Mutating a nanobody against a Desulfobulbales response regulator

The target is a response regulator from Desulfobulbales, possibly a single domain of it: MLAPPPVPFDSETKKTVLTGNEKILVVDDEENLVFMYKEILEELGYTVVSTTSSKAGLDAFRASPEKYDVIITDQTMPHLTGEELAIEMLKIRPEIPIILCTGYSSMLSEKKAQGIGIRKFIMKPVTREKIAIAVREVLDQ

The starting nanobody, numbered sequentially rather than by an antibody scheme, is: QVQLQESGGGLVQPGGSLRLSCAASGTDDLSYDMGWYRQAPGKERELVASIYDDGGTYYAESVEGRFTISRDNVKNTLYLQMNSLKPEDTAMYYCRDRDRGSWGQGTQVTVSS

Modelled complex:
């Protein structure tokens, strides 16, 4: 069929779940959120290292910078913000995909984060669909 | 100036346990970032465990689940409980105040197969 409309019957009665097998580091100072993100990402097939400490997240990355395929970090954390953490990680691996989760976003804040090298933003609340899509977007381009 | 002195090292069989202690002087406050490092012969010194000012911890993958870092601010002492020891854990172990930059002199841990 040349130039057919998309087949609408294929309203996707069976949703295709975006999955993977890559290694993810998750950093968020809220323990219940870290647990939830880890559970979701592991159900999607990823290997997850998680921490509630921005300092521990940086130490984990320093110990094995090539181990991780994606970093997911919250923005508002004690000691190091997500942007500050990203700056330190990008000094070590300039092309590491970093996803920032935030409850606040403006054109100026997004432009600043993009200038730092952050690849993607997720507006809170973070859902299974949002995180699954964001991870594939930064990994698959 | 903060001075750090490690103790508790020794010879142990595989599967055994040791508890390292790090006594601090020159400060009444261990609420800073503190860490245990180790160095095996011919290898670079590596971070084994950290405890941060907010009580958060980090463990190297090779020791996670077997080692526990803790501190007692009343006794001004940092600890490393090491369980299920393996020959690969053989190294000189060092205590560090990561914020103030001080190192201890080290204590030897030898796990003999």
């Amino acid at each position: 069929m040349l130039a057919p409309p998309p087949v609408p019957f294929d309203s996707e009665t069976k949703k295709t779940v975006l999955t993977g097998n890559e290694k993810i580091l998750v950093v968020d100072d809220e323990e219940n959120l870290v647990f939830m993100y880890k559970e979701i990402l592991e159900e999607l097939g990823y290997t997850v290292v998680s921490t509630t400490s921005s300092k521990a997240g940086l130490d984990a990355f320093r110990a094995s910078p090539e181990k991780y395929d994606v970093i997911i970090t919250d923005q508002t954390m004690p000691h190091l913000t997500g942007e500050e953490l990203a700056i330190e990680m990008l000094k070590i691996r300039p092309e590491i995909p970093i996803i920032l989760c935030t409850g606040y976003s403006s054109m100026l804040s997004e432009k600043k984060a993009q200038g730092i090298g952050i690849r993607k933003f997720i507006m809170k609340p973070v859902t299974r669909e949002k995180i699954a899509i964001a991870v594939r977007e930064v990994l698959d381009q | 100036q903060v001075q750090l002195q490690e103790s508790g090292g020794g010879l142990v069989q595989p599967g055994g346990s040791l508890r390292l202690s790090c006594a601090a002087s020159g400060t009444d406050d261990l609420s800073y970032d503190m860490g245990w490092y180790r160095q095996a012969p011919g290898k670079e010194r590596e971070l084994v465990a950290s405890i941060y000012d907010d009580g958060g911890t980090y463990y190297a993958e090779s020791v996670e689940g077997r080692f526990t870092i803790s501190r007692d601010n009343v006794k001004n002492t940092l600890y490393l409980q090491m369980n299920s020891l393996k020959p690969e854990d053989t190294a000189m172990y060092y205590c560090r105040d990561r914020d103030r930059g001080s190192w201890g002199q080290g204590t030897q841990v030898t796990v003999s197969s």

All structures and outcomes here are computed predictions, and none has been checked by experiment.

The first candidate changes binder Tyr52 to Glu in CDR2 and Arg98 to Asp in CDR3. It ranks far below the starting design, which remains the parent sequence. In the parent, Tyr52 rests against target Lys55 and Ala56 and hydrogen-bonds to target Asp59, while Arg98 forms a salt bridge with that same aspartate. The mutant has no reliable placement, plausibly because two partners of an acidic residue have become acids themselves.

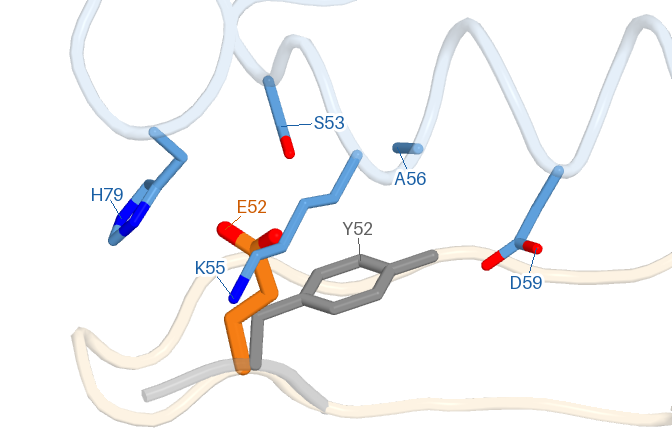
Tyr52 to Glu is overlaid on the parent pose near target Lys55, Ala56 and Asp59, with the old side chain gray, the new one orange and target residues blue. In every panel, a dashed line is a polar contact in that particular model; the text counts only contacts that most of the models share.

Next come Asp28 to Thr and Tyr32 to Ile, both in the binder's CDR1. This candidate ranks higher and becomes the parent sequence. Neither position touches the target consistently before or after, so the contacts do not explain the gain.

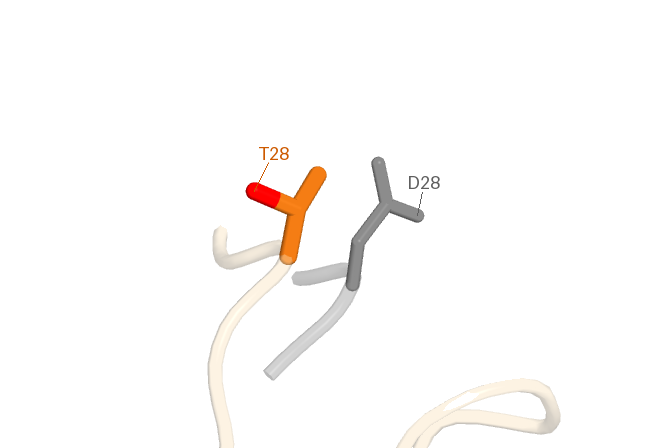
Asp28 to Thr is shown, with no target residue near enough to draw.

Binder Tyr52 to Leu is paired with Tyr58 to Phe in CDR2, and the pair underperforms heavily in silico. The parent's Tyr58 lies across the helical target residues Ala56, Asp59 and Ala60. Phe keeps that ring, whereas Leu at 52 has neither a ring nor a hydroxyl to offer target Asp59. That makes Leu the likelier cause, though the new complex is too uncertain to inspect.

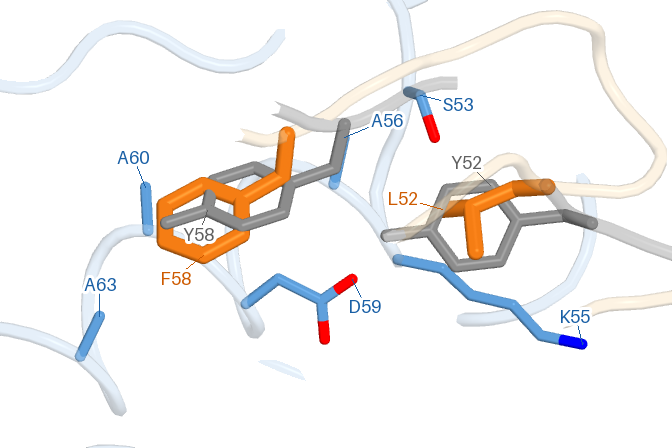
Tyr58 to Phe and Tyr52 to Leu appear beside target Lys55, Ala56, Asp59 and Ala60.

A candidate with Tyr52 to Ser, Asp54 to Glu and Arg98 to His ranks much lower and finds no settled binding position. Binder Asp54 ordinarily touches and hydrogen-bonds to His79 in a target loop, and Glu lengthens that side chain. Ser is far shorter than Tyr and His is mostly uncharged, so the links from 52 and 98 to target Asp59 probably suffer too.

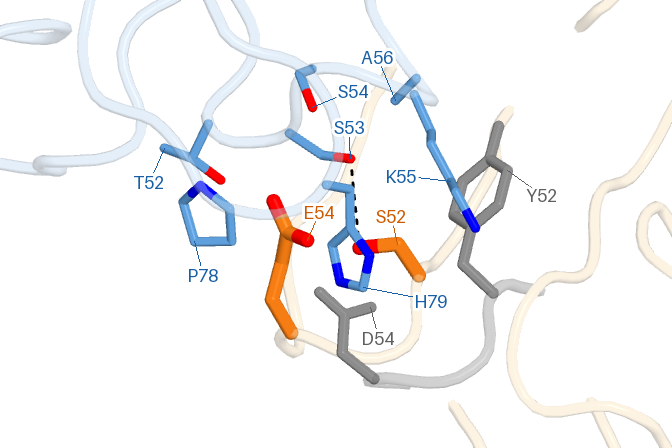
Tyr52 to Ser and Asp54 to Glu are shown with target Ser53, Lys55, Ala56 and His79.

Changing binder Asp53 to Tyr and Arg98 to Asn lowers the ranking sharply. In the parent these residues form salt bridges with target Lys55 and Asp59, respectively. No trustworthy arrangement emerges for the mutant, consistent with neutral side chains being unable to replace either charge pair.

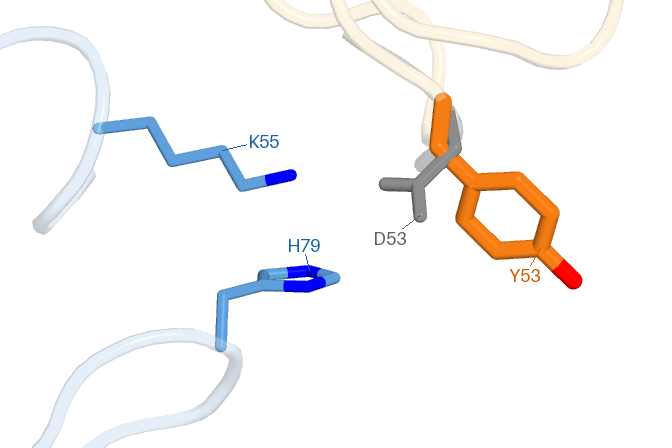
Asp53 to Tyr is shown near target Lys55 and His79.

With Asp33 to Arg in CDR1 and Tyr52 to Phe, the binder falls far below the parent sequence. Asp33 had rested against target Lys55 and paired with its charge, so Arg could turn attraction into repulsion. Phe also lacks the hydroxyl for bonding to target Asp59. The mutant's placement is uncertain, and either change could be responsible.

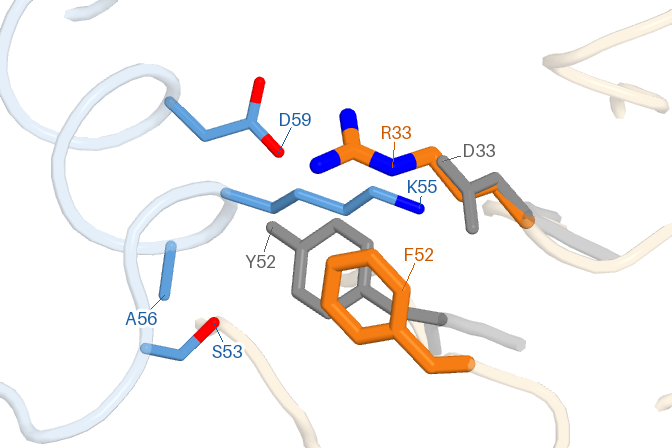
Asp33 to Arg and Tyr52 to Phe are overlaid on the parent pose near target Lys55, Ala56 and Asp59.

The next candidate combines Asp33 to Gly with Tyr58 to Phe. It outperforms the parent sequence in silico, and both mutations are carried forward. Gly33 gives up the contact with target Lys55, and the ring at 58 now covers target Asp59, Ala60 and Ala63, leaving Ala56. A nonpolar ring is a reasonable match for those alanine methyl groups.

Other contacts shift as well. Binder Ile32 now meets target His79, while binder Ser50 gains a hydrogen bond to target Asp59 and binder Tyr52 adds packing against it. The binder loses Asp53's salt bridge to target Lys55 and Asp54's hydrogen bond to target His79. The gain may reflect a better fit around Asp59, but neither mutation can be credited alone.

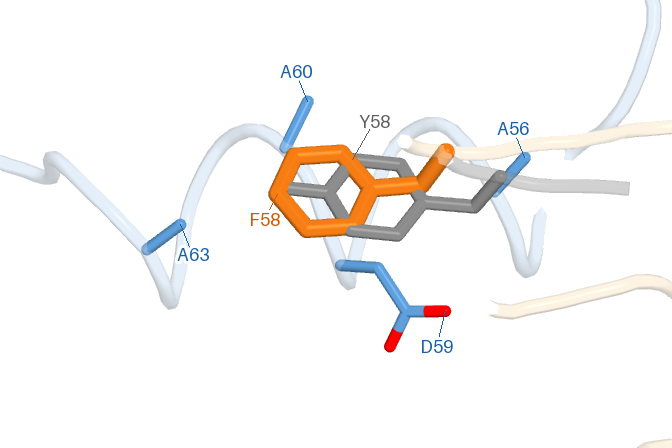
Tyr58 to Phe is shown with target Ala56, Asp59, Ala60 and Ala63.

Binder Thr57 to Ala, Phe58 to Tyr and Arg98 to Asn together rank far lower. Position 57 only grazes target Ala56 in either form, and Tyr58 keeps the ring's contacts while adding Ala56. Asn98, however, has no persistent contact with the target. Losing the salt bridge to target Asp59 is the most likely cause, even though the mutation also removes a positive charge from near target Arg62.

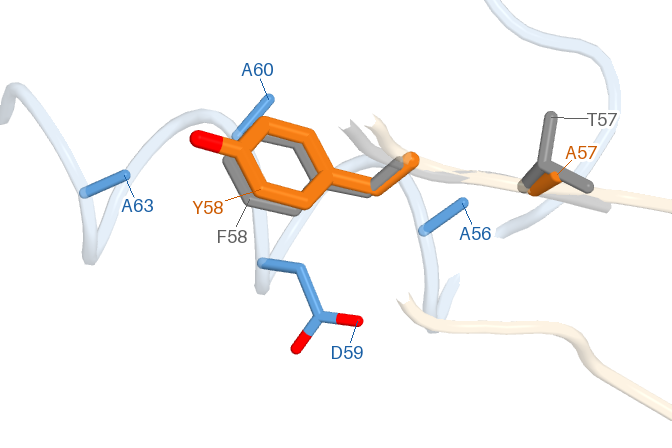
Phe58 to Tyr and Thr57 to Ala appear beside target Ala56, Asp59, Ala60 and Ala63.

Three CDR2 mutations, Tyr52 to Asn, Asp54 to Gln and Phe58 to Thr, give a candidate that underperforms by a wide margin. In the current parent, binder Asp54 hydrogen-bonds to target Ser53, and the two rings cover the helical patch from target Lys55 to Ala63. Small polar replacements probably cannot fill that space, and the model finds no dependable complex.

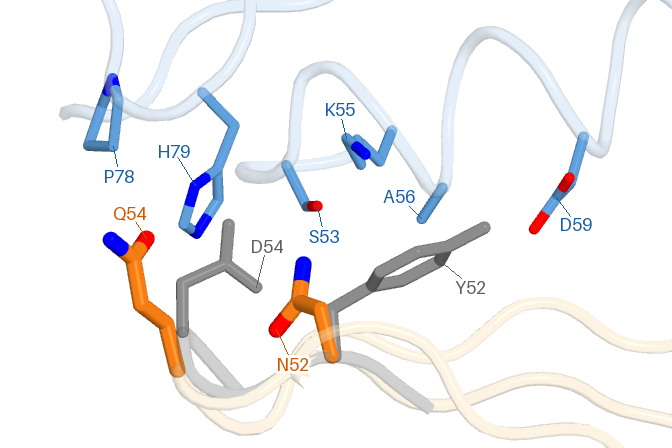
Tyr52 to Asn and Asp54 to Gln are overlaid on the parent pose near target Ser53, Lys55, Asp59 and His79.

Another candidate carries Tyr52 to Arg, Gly56 to Ser and Asp99 to Tyr. It ranks far lower, with its position on the target unresolved. In the parent, Gly56 just brushes target Ser53 and Ala56, and Asp99 in CDR3 forms a salt bridge with target Lys55. Removing that acid while placing Arg near the lysine is likely to be electrostatically unfavorable.

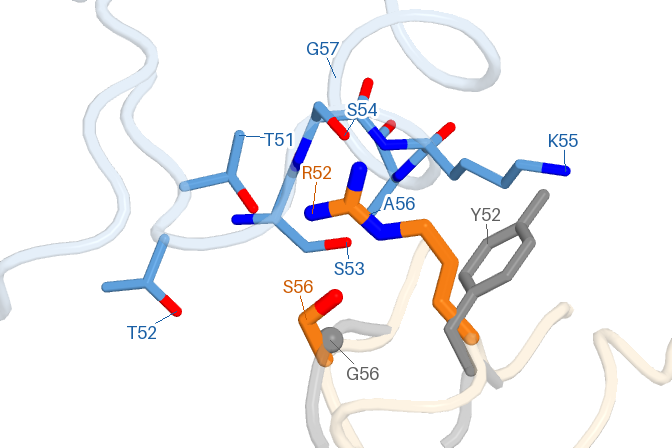
Tyr52 to Arg and Gly56 to Ser are overlaid on the parent pose near target Ser53, Lys55 and Ala56.

Binder Tyr52 to Asn with Arg98 to Pro brings a large drop in rank. Both original residues engage target Asp59. Asn has less reach than Tyr, and Pro has no charge and may distort CDR3, though there is no reliable mutant structure to check this against.

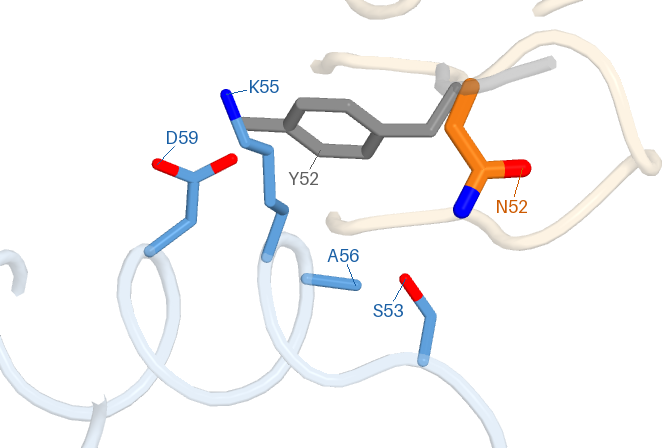
Tyr52 to Asn is overlaid on the parent pose beside target Lys55, Ala56 and Asp59.

The combination of Ser50 to Thr, Tyr52 to Ala and Asp99 to Phe greatly underperforms the parent sequence and leaves the binding geometry undefined. Thr retains a hydroxyl that might replace Ser50's bond to target Asp59. The stronger suspects are Ala, which removes the ring at binder position 52, and Phe, which cannot form a salt bridge with target Lys55.

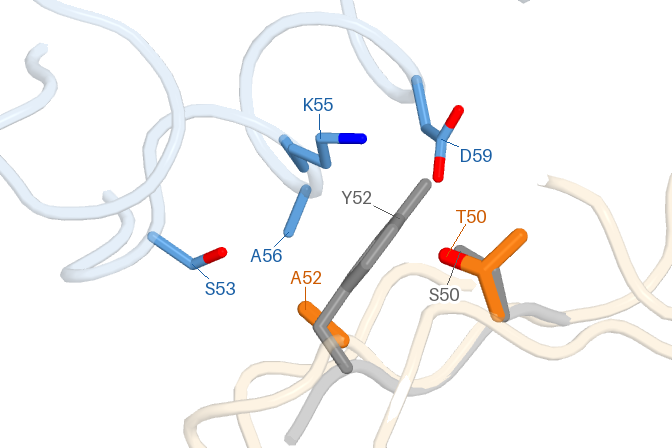
Tyr52 to Ala and Ser50 to Thr are overlaid on the parent pose near target Lys55, Ala56 and Asp59.

Mutating binder Ser50 to Asp and Tyr52 to Trp puts the candidate far below the parent. Both original side chains can donate hydrogen bonds to target Asp59. Asp would instead confront it with a like charge, and Trp, although aromatic, is bulkier and holds its donor elsewhere. Either could explain why no convincing complex is predicted.

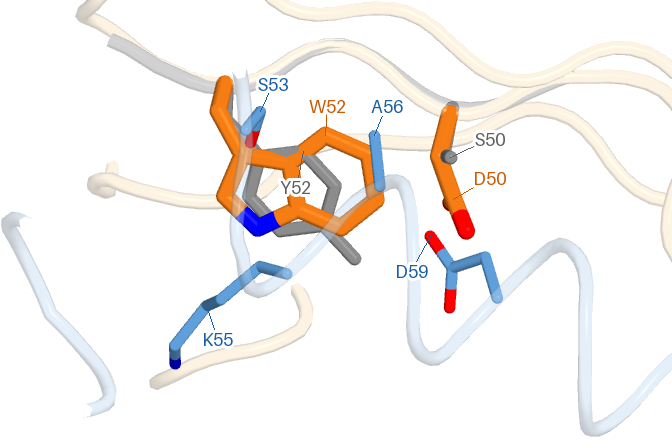
Tyr52 to Trp and Ser50 to Asp are overlaid on the parent pose near target Lys55, Ala56 and Asp59.

A candidate with Thr57 to Asn, Arg98 to Lys and Asp99 to Glu ranks higher and becomes the parent sequence. Binder Asn57 still only skims target Ala56. Lys98 keeps the salt bridge to target Asp59 without Arg's close approach to target Arg62, and Glu99 keeps the bridge to target Lys55. Less repulsion with both charge pairs intact is a plausible explanation, though the three mutations are not tested separately.

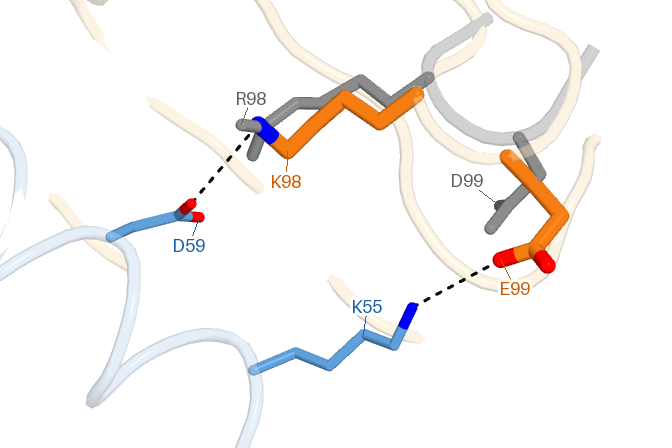
Arg98 to Lys and Asp99 to Glu are shown with target Lys55 and Asp59.

Binder Tyr52 to Asn, Gly56 to Ser and Phe58 to Ile follow, and they underperform severely in silico. Gly56 makes only glancing contact in the parent, so the loss of both rings from around target Asp59 seems more important. The candidate cannot be placed with any certainty.

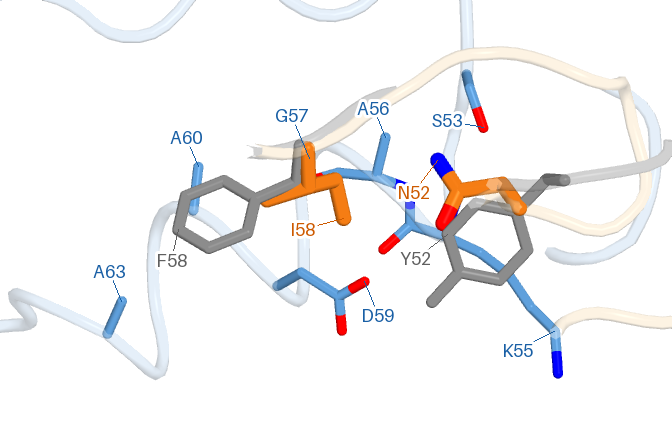
Phe58 to Ile and Tyr52 to Asn are overlaid on the parent pose near target Lys55, Ala56, Asp59, Ala60 and Ala63.

With Asp54 to Asn and Phe58 to Leu, the binder ranks much lower and loses its well-defined placement despite retaining Tyr52. The parent's Asp54 hydrogen-bonds to target Ser53 and lies against both it and target His79. Asn preserves the shape but removes the charge, while Leu stays hydrophobic but lacks the flat face that covers target Asp59, Ala60 and Ala63. Either difference may matter.

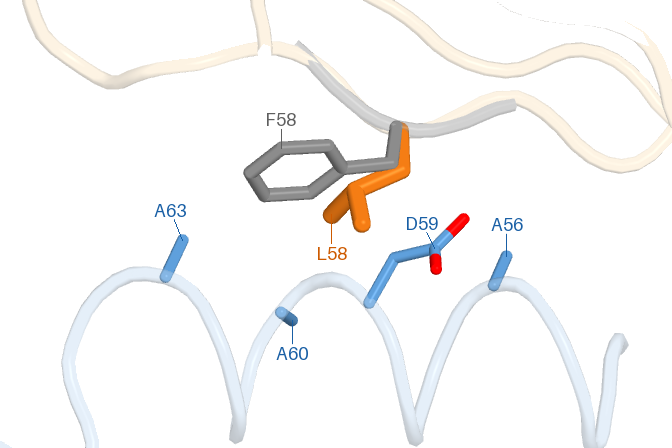
Phe58 to Leu is overlaid on the parent pose beside target Ala56, Asp59, Ala60 and Ala63.

The set of Ser50 to Val, Tyr52 to Ile and Lys98 to His ranks far beneath the parent sequence. All three original binder residues make polar interactions with target Asp59. Val and Ile side chains cannot hydrogen-bond and His is seldom charged, which may be why the prediction settles on no clear interface.

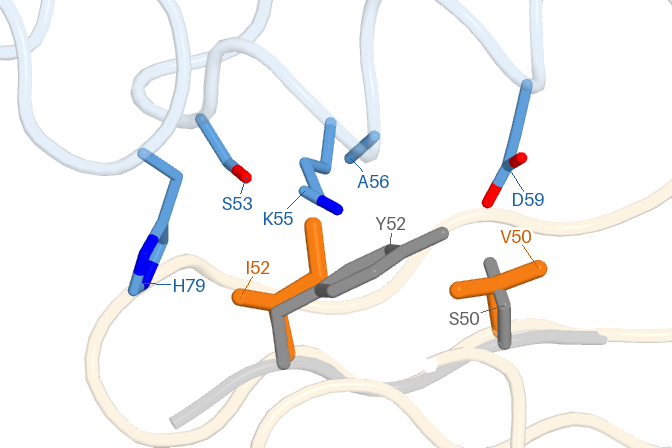
Tyr52 to Ile and Ser50 to Val are overlaid on the parent pose near target Lys55, Ala56 and Asp59.

Binder Tyr52 to His with Lys98 to Arg underperforms by a large margin and yields no dependable complex. Arg98 formed the salt bridge to target Asp59 in earlier parents, so suspicion falls mainly on His52. Its smaller ring may be unable to cover target Lys55 and Ala56 while also reaching Asp59.

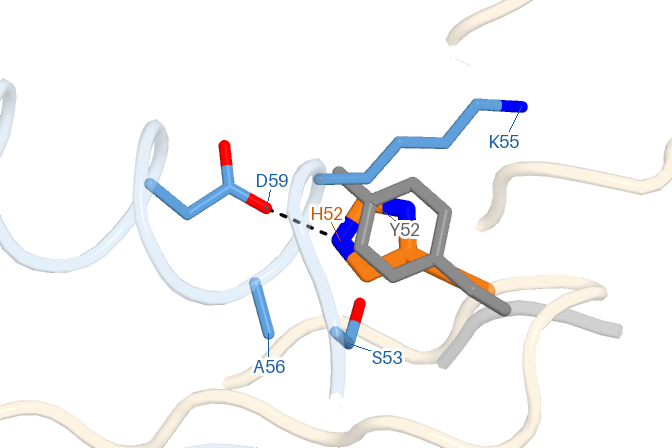
Tyr52 to His is shown with target Ser53, Lys55, Ala56 and Asp59.

The best design carries Asp28 to Thr, Tyr32 to Ile, Asp33 to Gly, Thr57 to Asn, Tyr58 to Phe, Arg98 to Lys and Asp99 to Glu. It ranks far higher than the starting nanobody, and its interface is predicted with confidence.

Its sequence is: QVQLQESGGGLVQPGGSLRLSCAASGTTDLSIGMGWYRQAPGKERELVASIYDDGGNFYAESVEGRFTISRDNVKNTLYLQMNSLKPEDTAMYYCRDKERGSWGQGTQVTVSS

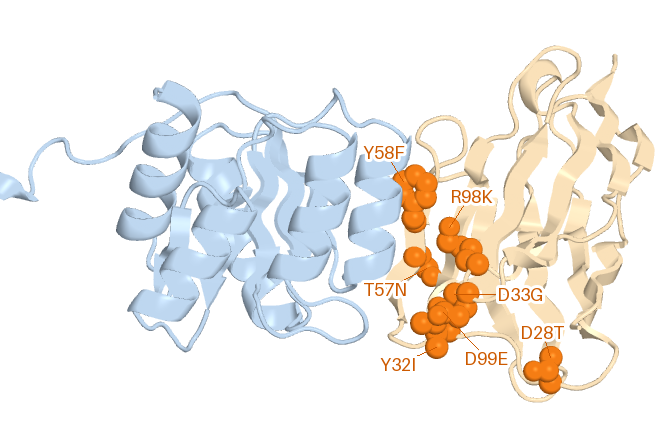
The whole final complex shows the target in pale blue and the binder in pale orange, with side chains that differ from the start as orange spheres.

The predictions favor a binder that surrounds target Asp59 with hydrogen-bond donors and a positive charge. Binder Ser50, Tyr52 and Lys98 supply these, and framework Leu47 adds packing. They also favor aromatic cover for the target's helical patch, with binder Tyr52 over Lys55 and Ala56 and binder Phe58 over Ala60 and Ala63. Every candidate that replaces Tyr52 ranks far lower, even with another aromatic there, although each carries other mutations too. Position 58 accommodates Tyr or Phe, and position 98 Arg or Lys, with Lys appearing to stay clearer of target Arg62.

Around this center, the favored design has an acid at binder position 99 for target Lys55. Binder Ile32, Asp53 and Asp54 meet target His79, and Asp54 also hydrogen-bonds to target Ser53. The salt bridge from binder position 33 appears dispensable. As far as combined mutations can show, the predictions argue against acids facing target Asp59, positive charges facing target Lys55, neutral residues at binder positions 98 and 99, a nonaromatic side chain at 58, and giving up the tyrosine at 52.